# Sequence changes in a minibinder against a Halodesulfovibrio protein

The target is a zinc/iron-chelating domain-containing protein from Halodesulfovibrio.

Target sequence: MCSFSSNKVDPSVCERCAEKNKTCCHADPQNVEFCFPLADSEWEKIKVAAPDVDGANVLPNTPEFIKTLKRLFPHDINKIDTQFPANETHRVLQSNEKGYCVYLTEQGCQLPREARPWFCLVYPFWVRGKELTMFTAQGCLVCRETDTVEESLELLGMDESRVREIFSSLRSAWGFDKGE

Starting binder sequence: SSMRRAVRRALRNIRRILRENGAELLNWEILVSLRGTVGPVWIIIRLQGRVEKIYPEFSIENVEREVRRLQ

Folding the sequences together gives this model.
Amino acid sequence: MCSFSSNKVDPSVCERCAEKNKTCCHADPQNVEFCFPLADSEWEKIKVAAPDVDGANVLPNTPEFIKTLKRLFPHDINKIDTQFPANETHRVLQSNEKGYCVYLTEQGCQLPREARPWFCLVYPFWVRGKELTMFTAQGCLVCRETDTVEESLELLGMDESRVREIFSSLRSAWGFDKGE
Amino acid sequence: SSMRRAVRRALRNIRRILRENGAELLNWEILVSLRGTVGPVWIIIRLQGRVEKIYPEFSIENVEREVRRLQ
């Protein structure tokens, strides 16, 4: 699963993550079944912004994928089953043979911010239930350079309101209620 | 509240539980709230020469149960 931001607000962090090859834009081969799914509207924006890059893959809605989504959206379990039927598929960002998102460059994501998937814009933040949270992982530069979630928000040019706004857009892209 | 301190404490507890059950922590992802609550999203362990991925459902207490299930 990959997610990052390279807009003017936080360009040095995303660029440094890309240089270290230890970013969220590097899908673990043993966890290929969970890459956050692209909504149709998100894929359409990417195709317009980068028409020369075939940057989506199609993966099956495996039981582990569906279960992972239900853990991320604990209040929308029924909607997950409706949106991701077990006998169907979903799109994800394409990774190269080394597991890096095909849109990742040495300078960060090549997609303009307005064309990036909502997951990429909100990461590392998440809203689980109604609580604002942050993913922390081994090798994450944001986690090494900050000591609180609030400092991480500042480093990435974000605040709680903006995170919740992006998360609401992410939910809307999948037909969920906006959430809190 | 210190995110780094909370994560370090959670990892210390997870490593202790794994060690007591013959496993080694290889990699992890932990969710931290604004209040400083922590919960492991997933961990990757080595157990009996195998690499396994565990989803403790955001609870450190579930790590031991999941390791025993894999044995």
């Amino acid at each position: 699963m990959c997610s990052f931001s390279s807009n003017k607000v936080d360009p040095s962090v995303c660029e440094r993550c890309a240089e270290k090859n230890k970013t969220c834009c590097h899908a673990d081969p043993q966890n290929v079944e969970f890459c956050f799914p692209l909504a149709d509207s998100e894929w359409e924006k990417i195709k317009v912004a980068a028409p020369d890059v075939d940057g989506a893959n199609v993966l099956p809605n495996t039981p582990e994928f569906i279960k992972t989504l239900k853990r991320l959206f604990p209040h929308d379990i029924n909607k997950i089953d409706t949106q991701f039927p077990a006998n169907e598929t979903h799109r994800v960002l394409q990774s190269n043979e080394k597991g890096y998102c095909v849109y990742l460059t040495e300078q960060g994501c090549q997609l303009p911010r307005e064309a990036r998937p909502w997951f990429c814009l909100v990461y590392p933040f998440w809203v689980r239930g109604k609580e604002l949270t942050m993913f922390t992982a081994q090798g994450c530069l944001v986690c090494r350079e900050t000591d609180t979630v609030e400092e991480s928000l500042e480093l990435l040019g974000m605040d709680e309101s903006r995170v919740r706004e992006i998360f609401s857009s992410l939910r809307s892209a999948w037909g969920f209620d906006k959430g809190e | 509240s210190s995110m780094r301190r909370a994560v370090r404490r959670a990892l210390r507890n997870i490593r202790r539980i794994l060690r007591e059950n013959g496993a080694e922590l290889l990699n992890w992802e932990i969710l931290v709230s604004l209040r400083g609550t922590v919960g492991p999203v997933w961990i990757i362990i080595r157990l009996q020469g195998r690499v396994e991925k565990i989803y403790p459902e955001f609870s450190i207490e579930n790590v031991e149960r999941e390791v025993r299930r894999l044995q």

All structures and binding effects here are computational predictions, not experimental measurements.

## 1. Arginine 35 to isoleucine

Swapping binder loop arginine 35 to isoleucine gives a far lower predicted affinity than that of the starting sequence, which serves as the reference until a design improves on it. Arg35 forms a salt bridge with target Glu131, which isoleucine cannot make. That loss is a plausible cause, but the variant cannot be placed reliably on the target, so its contacts are unknown.

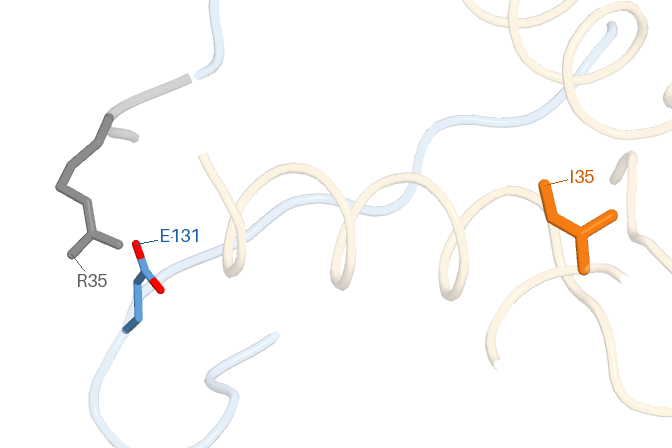
Arginine 35 (gray) to isoleucine (orange), overlaid on the reference pose, with target Glu131 in blue. Dashes in these pictures mark polar contacts in a single prediction; the text counts only contacts that most of the models share.

## 2. Leucine 31 to lysine

After the swap of leucine 31 to lysine in its first strand, the binder is predicted to lose affinity relative to the reference. Leu31 rests against target Thr133 and Phe135, whereas Lys31 keeps only Thr133, suggesting that the aromatic ring prefers a nonpolar neighbour. Binder Met3, Val7 and Trp28 also lose their packing against target Thr136. The swap is dropped.

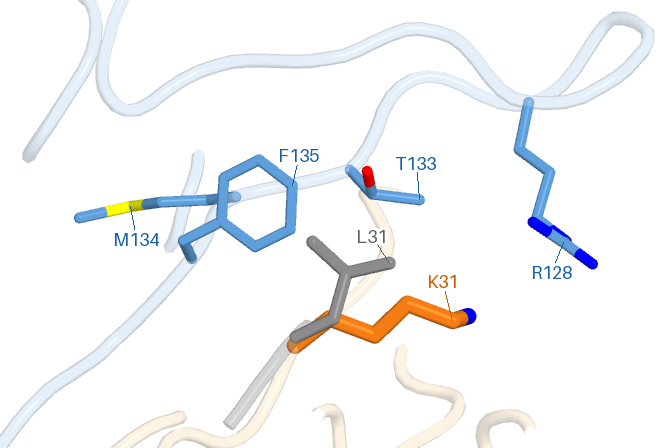
Leucine 31 to lysine, with target Arg128, Thr133, Met134 and Phe135.

## 3. Asparagine 27 to phenylalanine

As far as predicted binding goes, asparagine 27 to phenylalanine in the binder's first strand is neutral. Asn27 only grazes target Gln138; Phe27 lies against it, and binder Trp28 gains hydrogen bonds to the same residue. Binder Val7 loses contact with target Thr136. The added contacts bring no net benefit, and the reference stands.

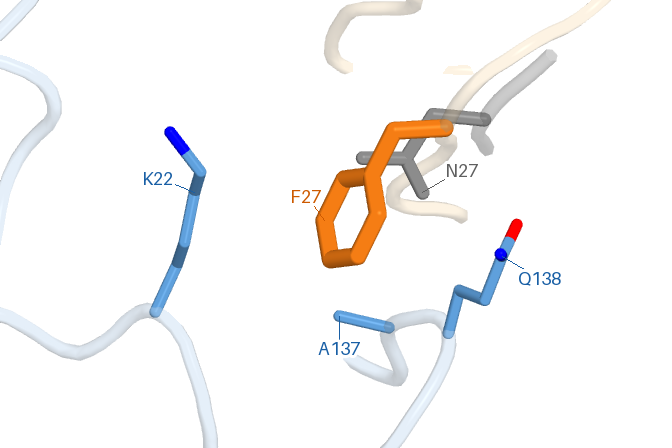
Asparagine 27 to phenylalanine, with target Lys22, Ala137 and Gln138.

## 4. Methionine 3 to tyrosine and isoleucine 30 to glutamine

Computed against the reference, methionine 3 to tyrosine in the binder's first helix, with isoleucine 30 to glutamine in its first strand, is flat for binding. Tyr3 keeps methionine's contacts with target Met134, Thr136, Asp147 and Thr148, adding packing against Cys143 and hydrogen bonds to Thr146. Binder Gln30 preserves the backbone bonds to target Thr136.

Meanwhile, binder Arg4 loses its salt bridge to target Asp147, and binder Val7 leaves target Thr136. Gains and losses may cancel, and neither swap is kept.

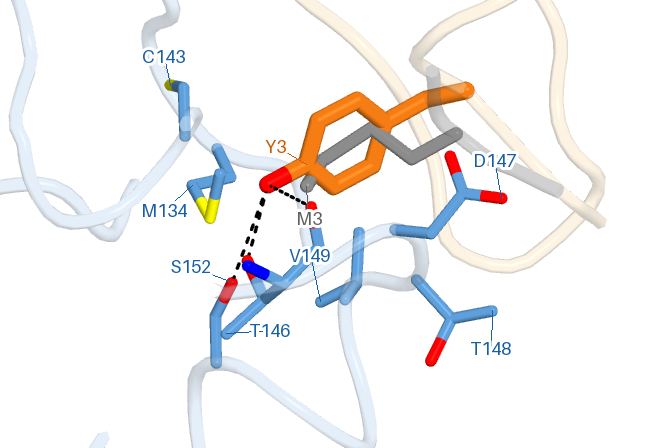
Methionine 3 to tyrosine, with target residues including Met134, Cys143, Thr146, Asp147 and Thr148.

## 5. Valine 32 to phenylalanine

With valine 32 to phenylalanine in the first strand, the binder's modelled affinity is lower than the reference's. The backbone hydrogen bond to target Met134 persists and the ring reaches target Val149, but binder Leu34 loses contact with target Glu150. The bulkier side chain may crowd the adjoining loop, and valine stays.

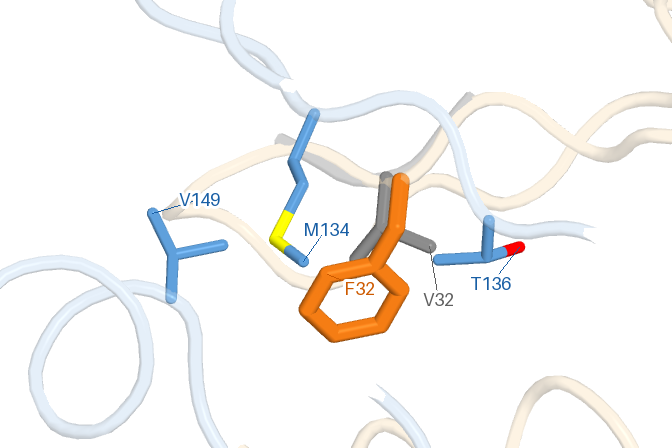
Valine 32 to phenylalanine, with target Met134, Thr136 and Val149.

## 6. Serine 2 to lysine and valine 7 to glutamate

After serine 2 to lysine in the N-terminal loop and valine 7 to glutamate in the first helix, the binder is expected to lose affinity relative to the reference. Ser2 hydrogen-bonds to target Asp147, which Lys2 hardly reaches. Binder Glu7 replaces nonpolar contact with target Thr136 by a hydrogen bond.

Binder Arg4 also loses hydrogen bonds to target Thr146 and Asp147. This looser hold on the target loop may outweigh new contacts from binder Val41 and Trp42 to target Phe34, and from binder Lys53 to target Gln30. Neither swap can be blamed alone, and both are dropped.

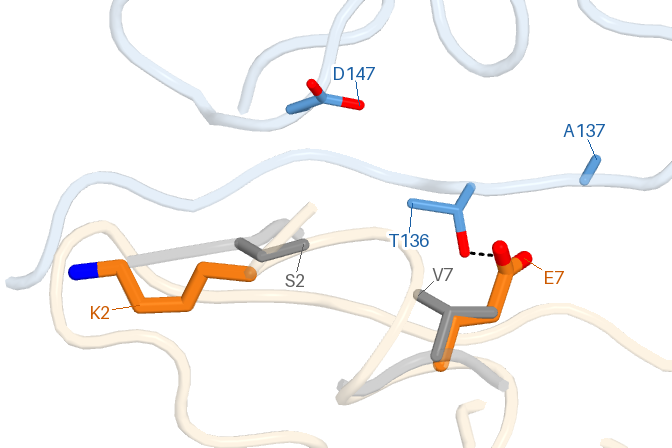
Serine 2 to lysine and valine 7 to glutamate, with target Thr136, Ala137 and Asp147.

## 7. Isoleucine 30 to tyrosine

For predicted binding, isoleucine 30 to tyrosine in the binder's first strand is neutral, so the reference stands. Both residues bond to target Thr136 through their backbone, which probably explains why tyrosine, like glutamine earlier, is tolerated. Binder Met3, Val7 and Trp28 lose their packing against Thr136, so the same losses are unlikely to explain design 2 by themselves.

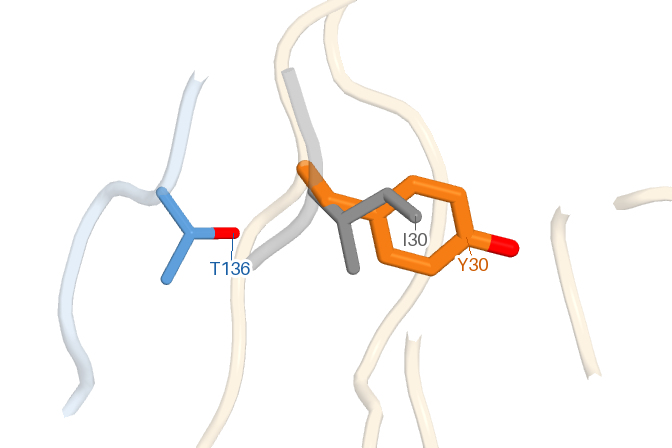
Isoleucine 30 to tyrosine, with target Thr136.

## 8. Proline 40 to alanine

The computed outcome of proline 40 to alanine, in the binder's second strand, is flat for binding against the reference. Neither residue makes lasting contact with the target. Binder Val41 and Trp42 gain packing against target Phe34, and binder Lys53 bonds to the backbone of target Gln30, without evident benefit. Proline stays.

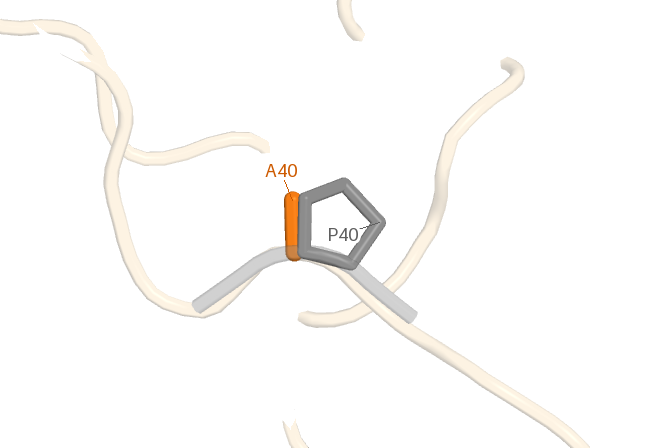
Proline 40 to alanine, with no target residue near enough to draw.

## 9. Serine 33 to lysine

With serine 33 to lysine in the first strand, the binder's predicted affinity is about the same as the reference's. Lys33 loses serine's hydrogen bond to target Glu131 and lies against Glu131 and Thr133, forming no salt bridge despite its charge. Binder Val32 gains contact with target Val149, while packing around target Thr136 loosens as in design 7. These changes may balance, and the swap is not kept.

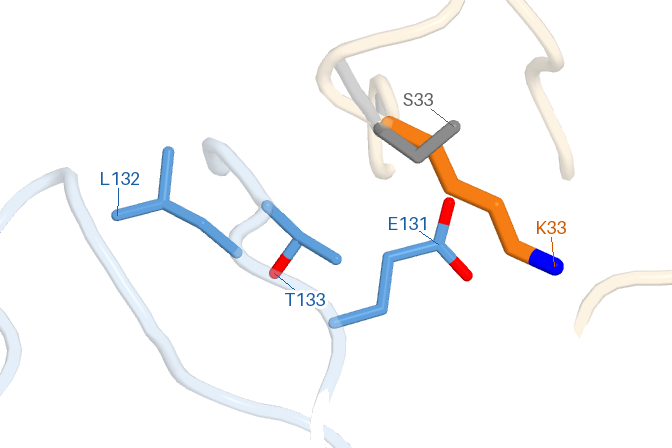
Serine 33 to lysine, with target Glu131, Leu132 and Thr133.

## 10. Leucine 34 to phenylalanine

After leucine 34 to phenylalanine in the loop following the first strand, the binder is predicted to roughly match the reference in affinity. The ring keeps leucine's packing against target Leu132, Val149 and Glu150 and adds Leu153, but the backbone hydrogen bond to Leu132 disappears. Extra nonpolar contact may merely offset that bond. The reference is unchanged.

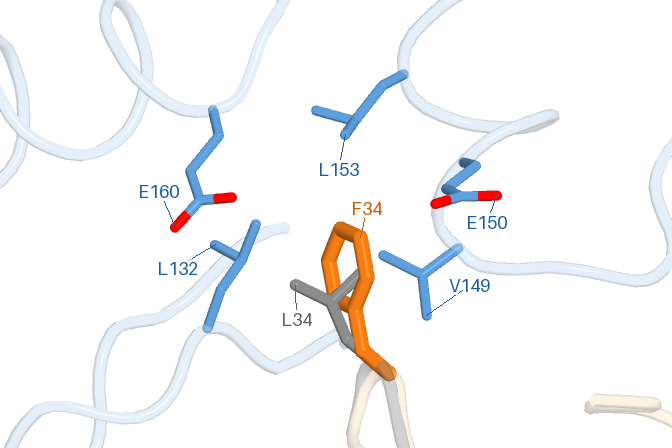
Leucine 34 to phenylalanine, with target Leu132, Val149, Glu150, Leu153 and Glu160.

## 11. Tryptophan 28 to lysine

As far as modelled binding goes, tryptophan 28 to lysine in the binder's first strand is detrimental. Trp28 spans target Thr136, Ala137 and Gln138, whereas Lys28 only brushes Gln138. A thin, charged chain seems a poor substitute for the broad ring, even with new contact between binder Tyr55 and target Lys67 and a salt bridge from binder Glu57 to target Arg71. Tryptophan stays.

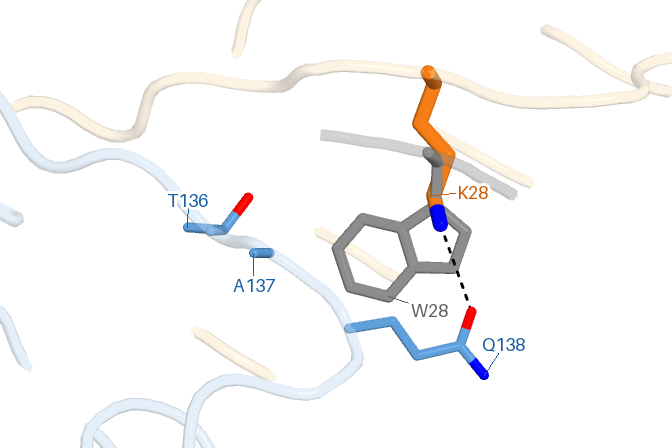
Tryptophan 28 to lysine, with target Thr136, Ala137 and Gln138.

## 12. Phenylalanine 58 to histidine

Computed against the reference, phenylalanine 58 to histidine in a binder loop is positive for binding. Phe58 lies against target Arg71 and Arg128. His58 gives up Arg71 but keeps the packing against Arg128 and adds a hydrogen bond to it. A ring able to accept a hydrogen bond plausibly suits arginine better than a hydrocarbon ring does here. This design becomes the reference.

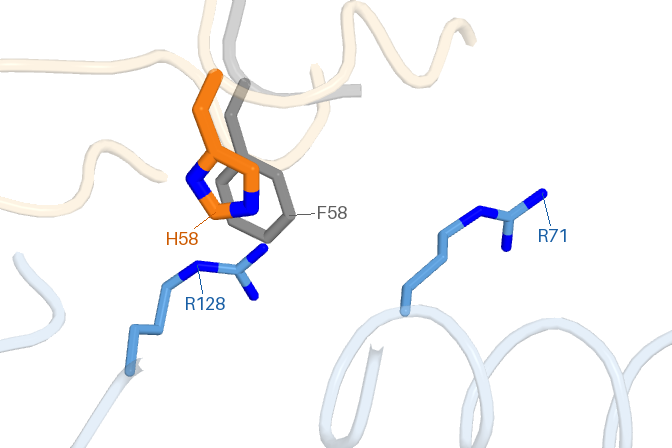
Phenylalanine 58 to histidine, with target Arg71 and Arg128.

## 13. Arginine 4 to lysine and leucine 34 to lysine

With arginine 4 to lysine in the first helix and leucine 34 to lysine in the loop after the first strand, the binder's predicted affinity is higher than the reference's. Lys4 loses the salt bridge to target Asp147 and the hydrogen bond to target Thr146. It retains hydrogen bonds to target Arg144 and Asp147 and gains packing against Arg144, while binder Met3 reaches target Cys143.

Binder Lys34 gives up target Leu132 and Val149, stays against Glu150 and forms a salt bridge with Glu160. That charge pair may contribute, but neither swap is tested alone. Both enter the new reference, alongside His58.

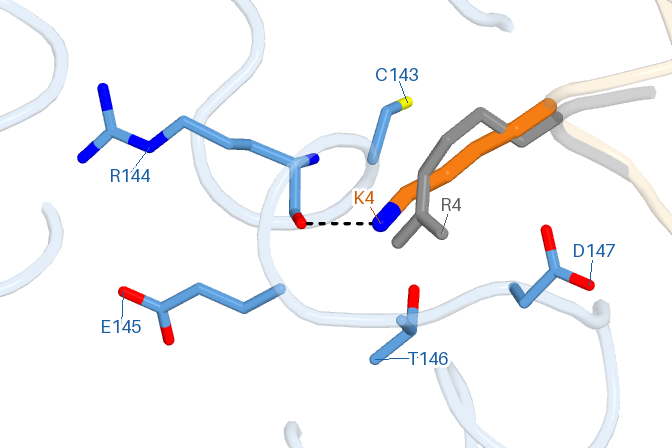
Arginine 4 to lysine, with target Cys143, Arg144, Glu145, Thr146 and Asp147.

## 14. Tryptophan 42 to histidine

After tryptophan 42 to histidine in the second strand, the binder is expected to show near parity in affinity with the reference. Either ring only skims target Asn31, which may explain the tolerance. Binder Trp28 gains a backbone bond to target Gln138 and binder Glu29 meets target Ala137, while binder Met3 leaves target Cys143. The swap is not carried forward.

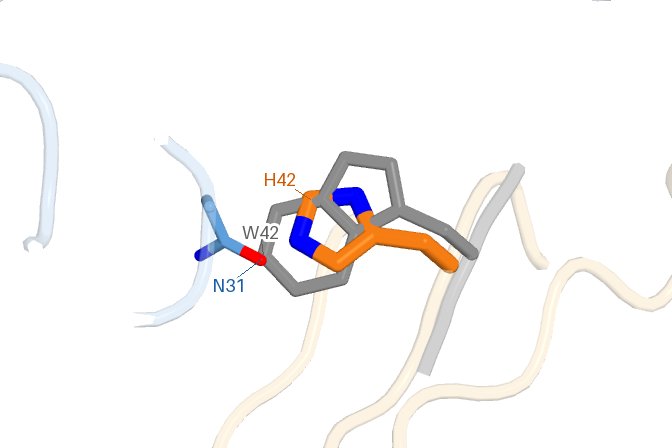
Tryptophan 42 to histidine, with target Asn31.

## 15. Tryptophan 28 to leucine

For predicted binding, tryptophan 28 to leucine in the binder's first strand is strongly detrimental, and the reference stands. Tryptophan's contacts with target Thr136, Ala137 and Gln138 vanish, and leucine forms no stable replacement. Binder Glu29 gains contacts with that stretch, but binder Val32 and Val41 lose their packing against target Met134 and Phe135, respectively. With the lysine result, this suggests that the site needs a large, flat side chain and that hydrophobicity alone is insufficient.

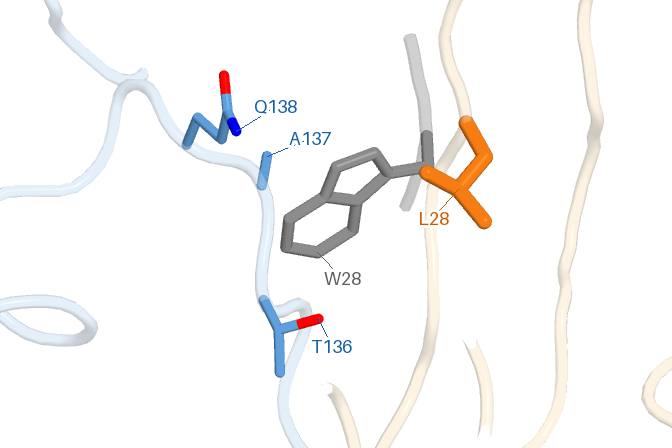
Tryptophan 28 to leucine, with target Thr136, Ala137 and Gln138.

## 16. Lysine 4 to glutamate and isoleucine 44 to phenylalanine

Computed against the reference, lysine 4 to glutamate in the binder's first helix, with isoleucine 44 to phenylalanine in its second strand, is strongly negative for binding. Glu4 forms a salt bridge with target Arg144 but loses the bond to that residue's backbone and its contacts with target Asp147. Binder Ser1 and Ser2 rearrange around Asp147, and binder Met3 leaves target Thr136.

Binder Ile44 scarcely reaches target Gln30, and Phe44 only grazes target Gln30 and Asn31. Repulsion between Glu4 and Asp147 is a plausible cause, though an effect of Phe44 cannot be excluded. Both swaps are dropped.

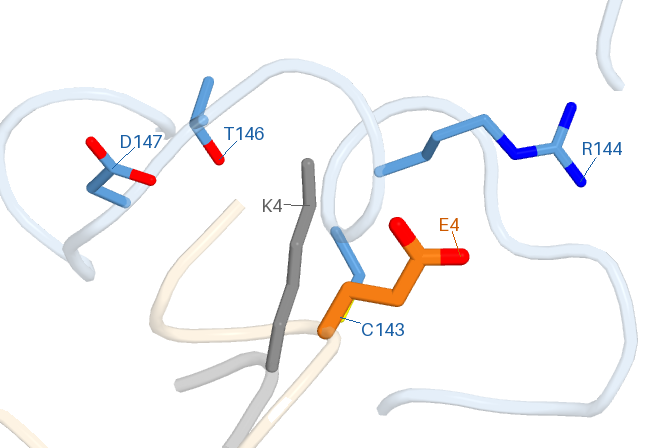
Lysine 4 to glutamate, with target Cys143, Arg144, Thr146 and Asp147.

## 17. Leucine 26 to alanine

With leucine 26 to alanine in the first strand, the binder's modelled affinity is far lower than the reference's. Leu26 makes only glancing contact with target Gln138, and the variant has no dependable bound structure, so the contacts do not explain the result. Leucine may support the binder's own fold, and it stays.

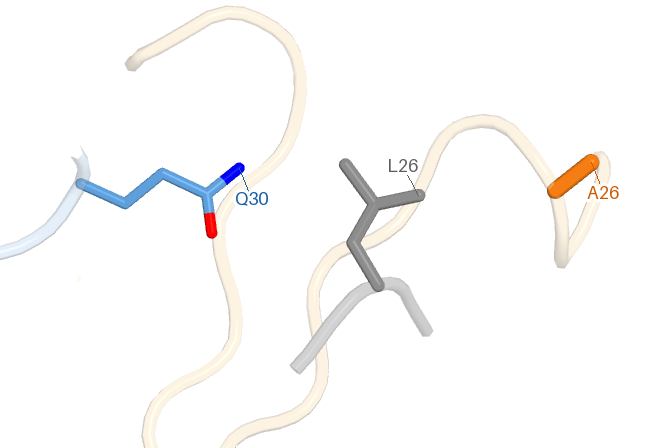
Leucine 26 to alanine, overlaid on the reference pose, with target Gln30.

## 18. Glutamate 29 to isoleucine

After glutamate 29 to isoleucine in the first strand, the binder is predicted to gain affinity over the reference. Glu29 lies against target Phe135, and Ile29 covers both Phe135 and Ala137. A nonpolar, strand-favoring side chain probably suits this patch better than a carboxylate. Binder Val7 regains target Thr136, and binder Asn27 and Trp42 hydrogen-bond to target Gln30 and Asn31, respectively, while binder Met3 leaves target Thr148. The swap is kept.

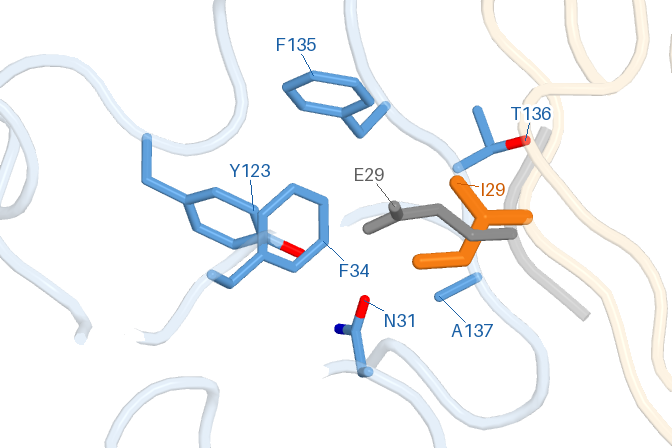
Glutamate 29 to isoleucine, with target Asn31, Phe34, Tyr123, Phe135, Thr136 and Ala137.

## Final design

Design 18 is the best overall, with a confidently modelled interface and far better predicted binding than the start. It carries arginine 4 to lysine, glutamate 29 to isoleucine, leucine 34 to lysine and phenylalanine 58 to histidine.

Final binder sequence: SSMKRAVRRALRNIRRILRENGAELLNWIILVSKRGTVGPVWIIIRLQGRVEKIYPEHSIENVEREVRRLQ

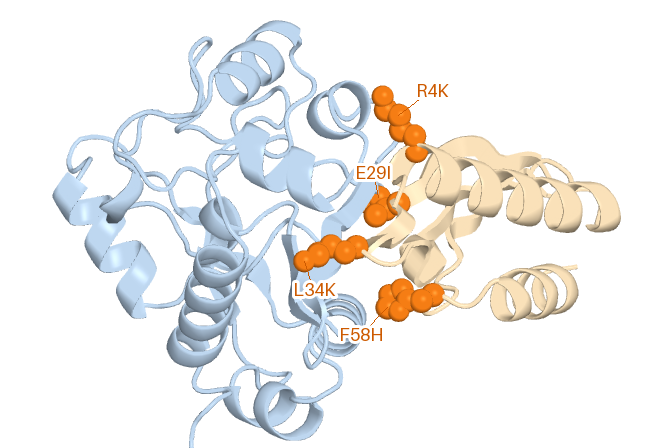
The final complex, with the target pale blue, the binder pale orange and side chains that differ from the start as orange spheres.

## What the target wants from a binder

The predictions favor a binder strand that pairs with target Thr136 and Met134 through the backbone of positions 30 and 32. Its preferred side chains are tryptophan at 28, nonpolar residues at 29 and 31 against target Phe135, and compact valine at 32. Position 30 tolerates varied side chains.

Around this strand, the models favor polar partners: binder His58 for target Arg128 and, probably, binder Arg35 for target Glu131. Binder Ser2, Met3 and a basic residue at 4 hold the target loop around Asp147. Binder Lys34 reaches target Glu160, though its benefit is seen only together with Lys4.

The predictions argue against shrinking binder Leu26 or Trp28, and against lysine at 31, phenylalanine at 32 or isoleucine at 35. Glutamate at 4 or 7, lysine at 2 and phenylalanine at 44 are suspect only from paired swaps. Added aromatic bulk at 3, 27 or 34 makes new contacts, but those designs show no predicted gain in binding.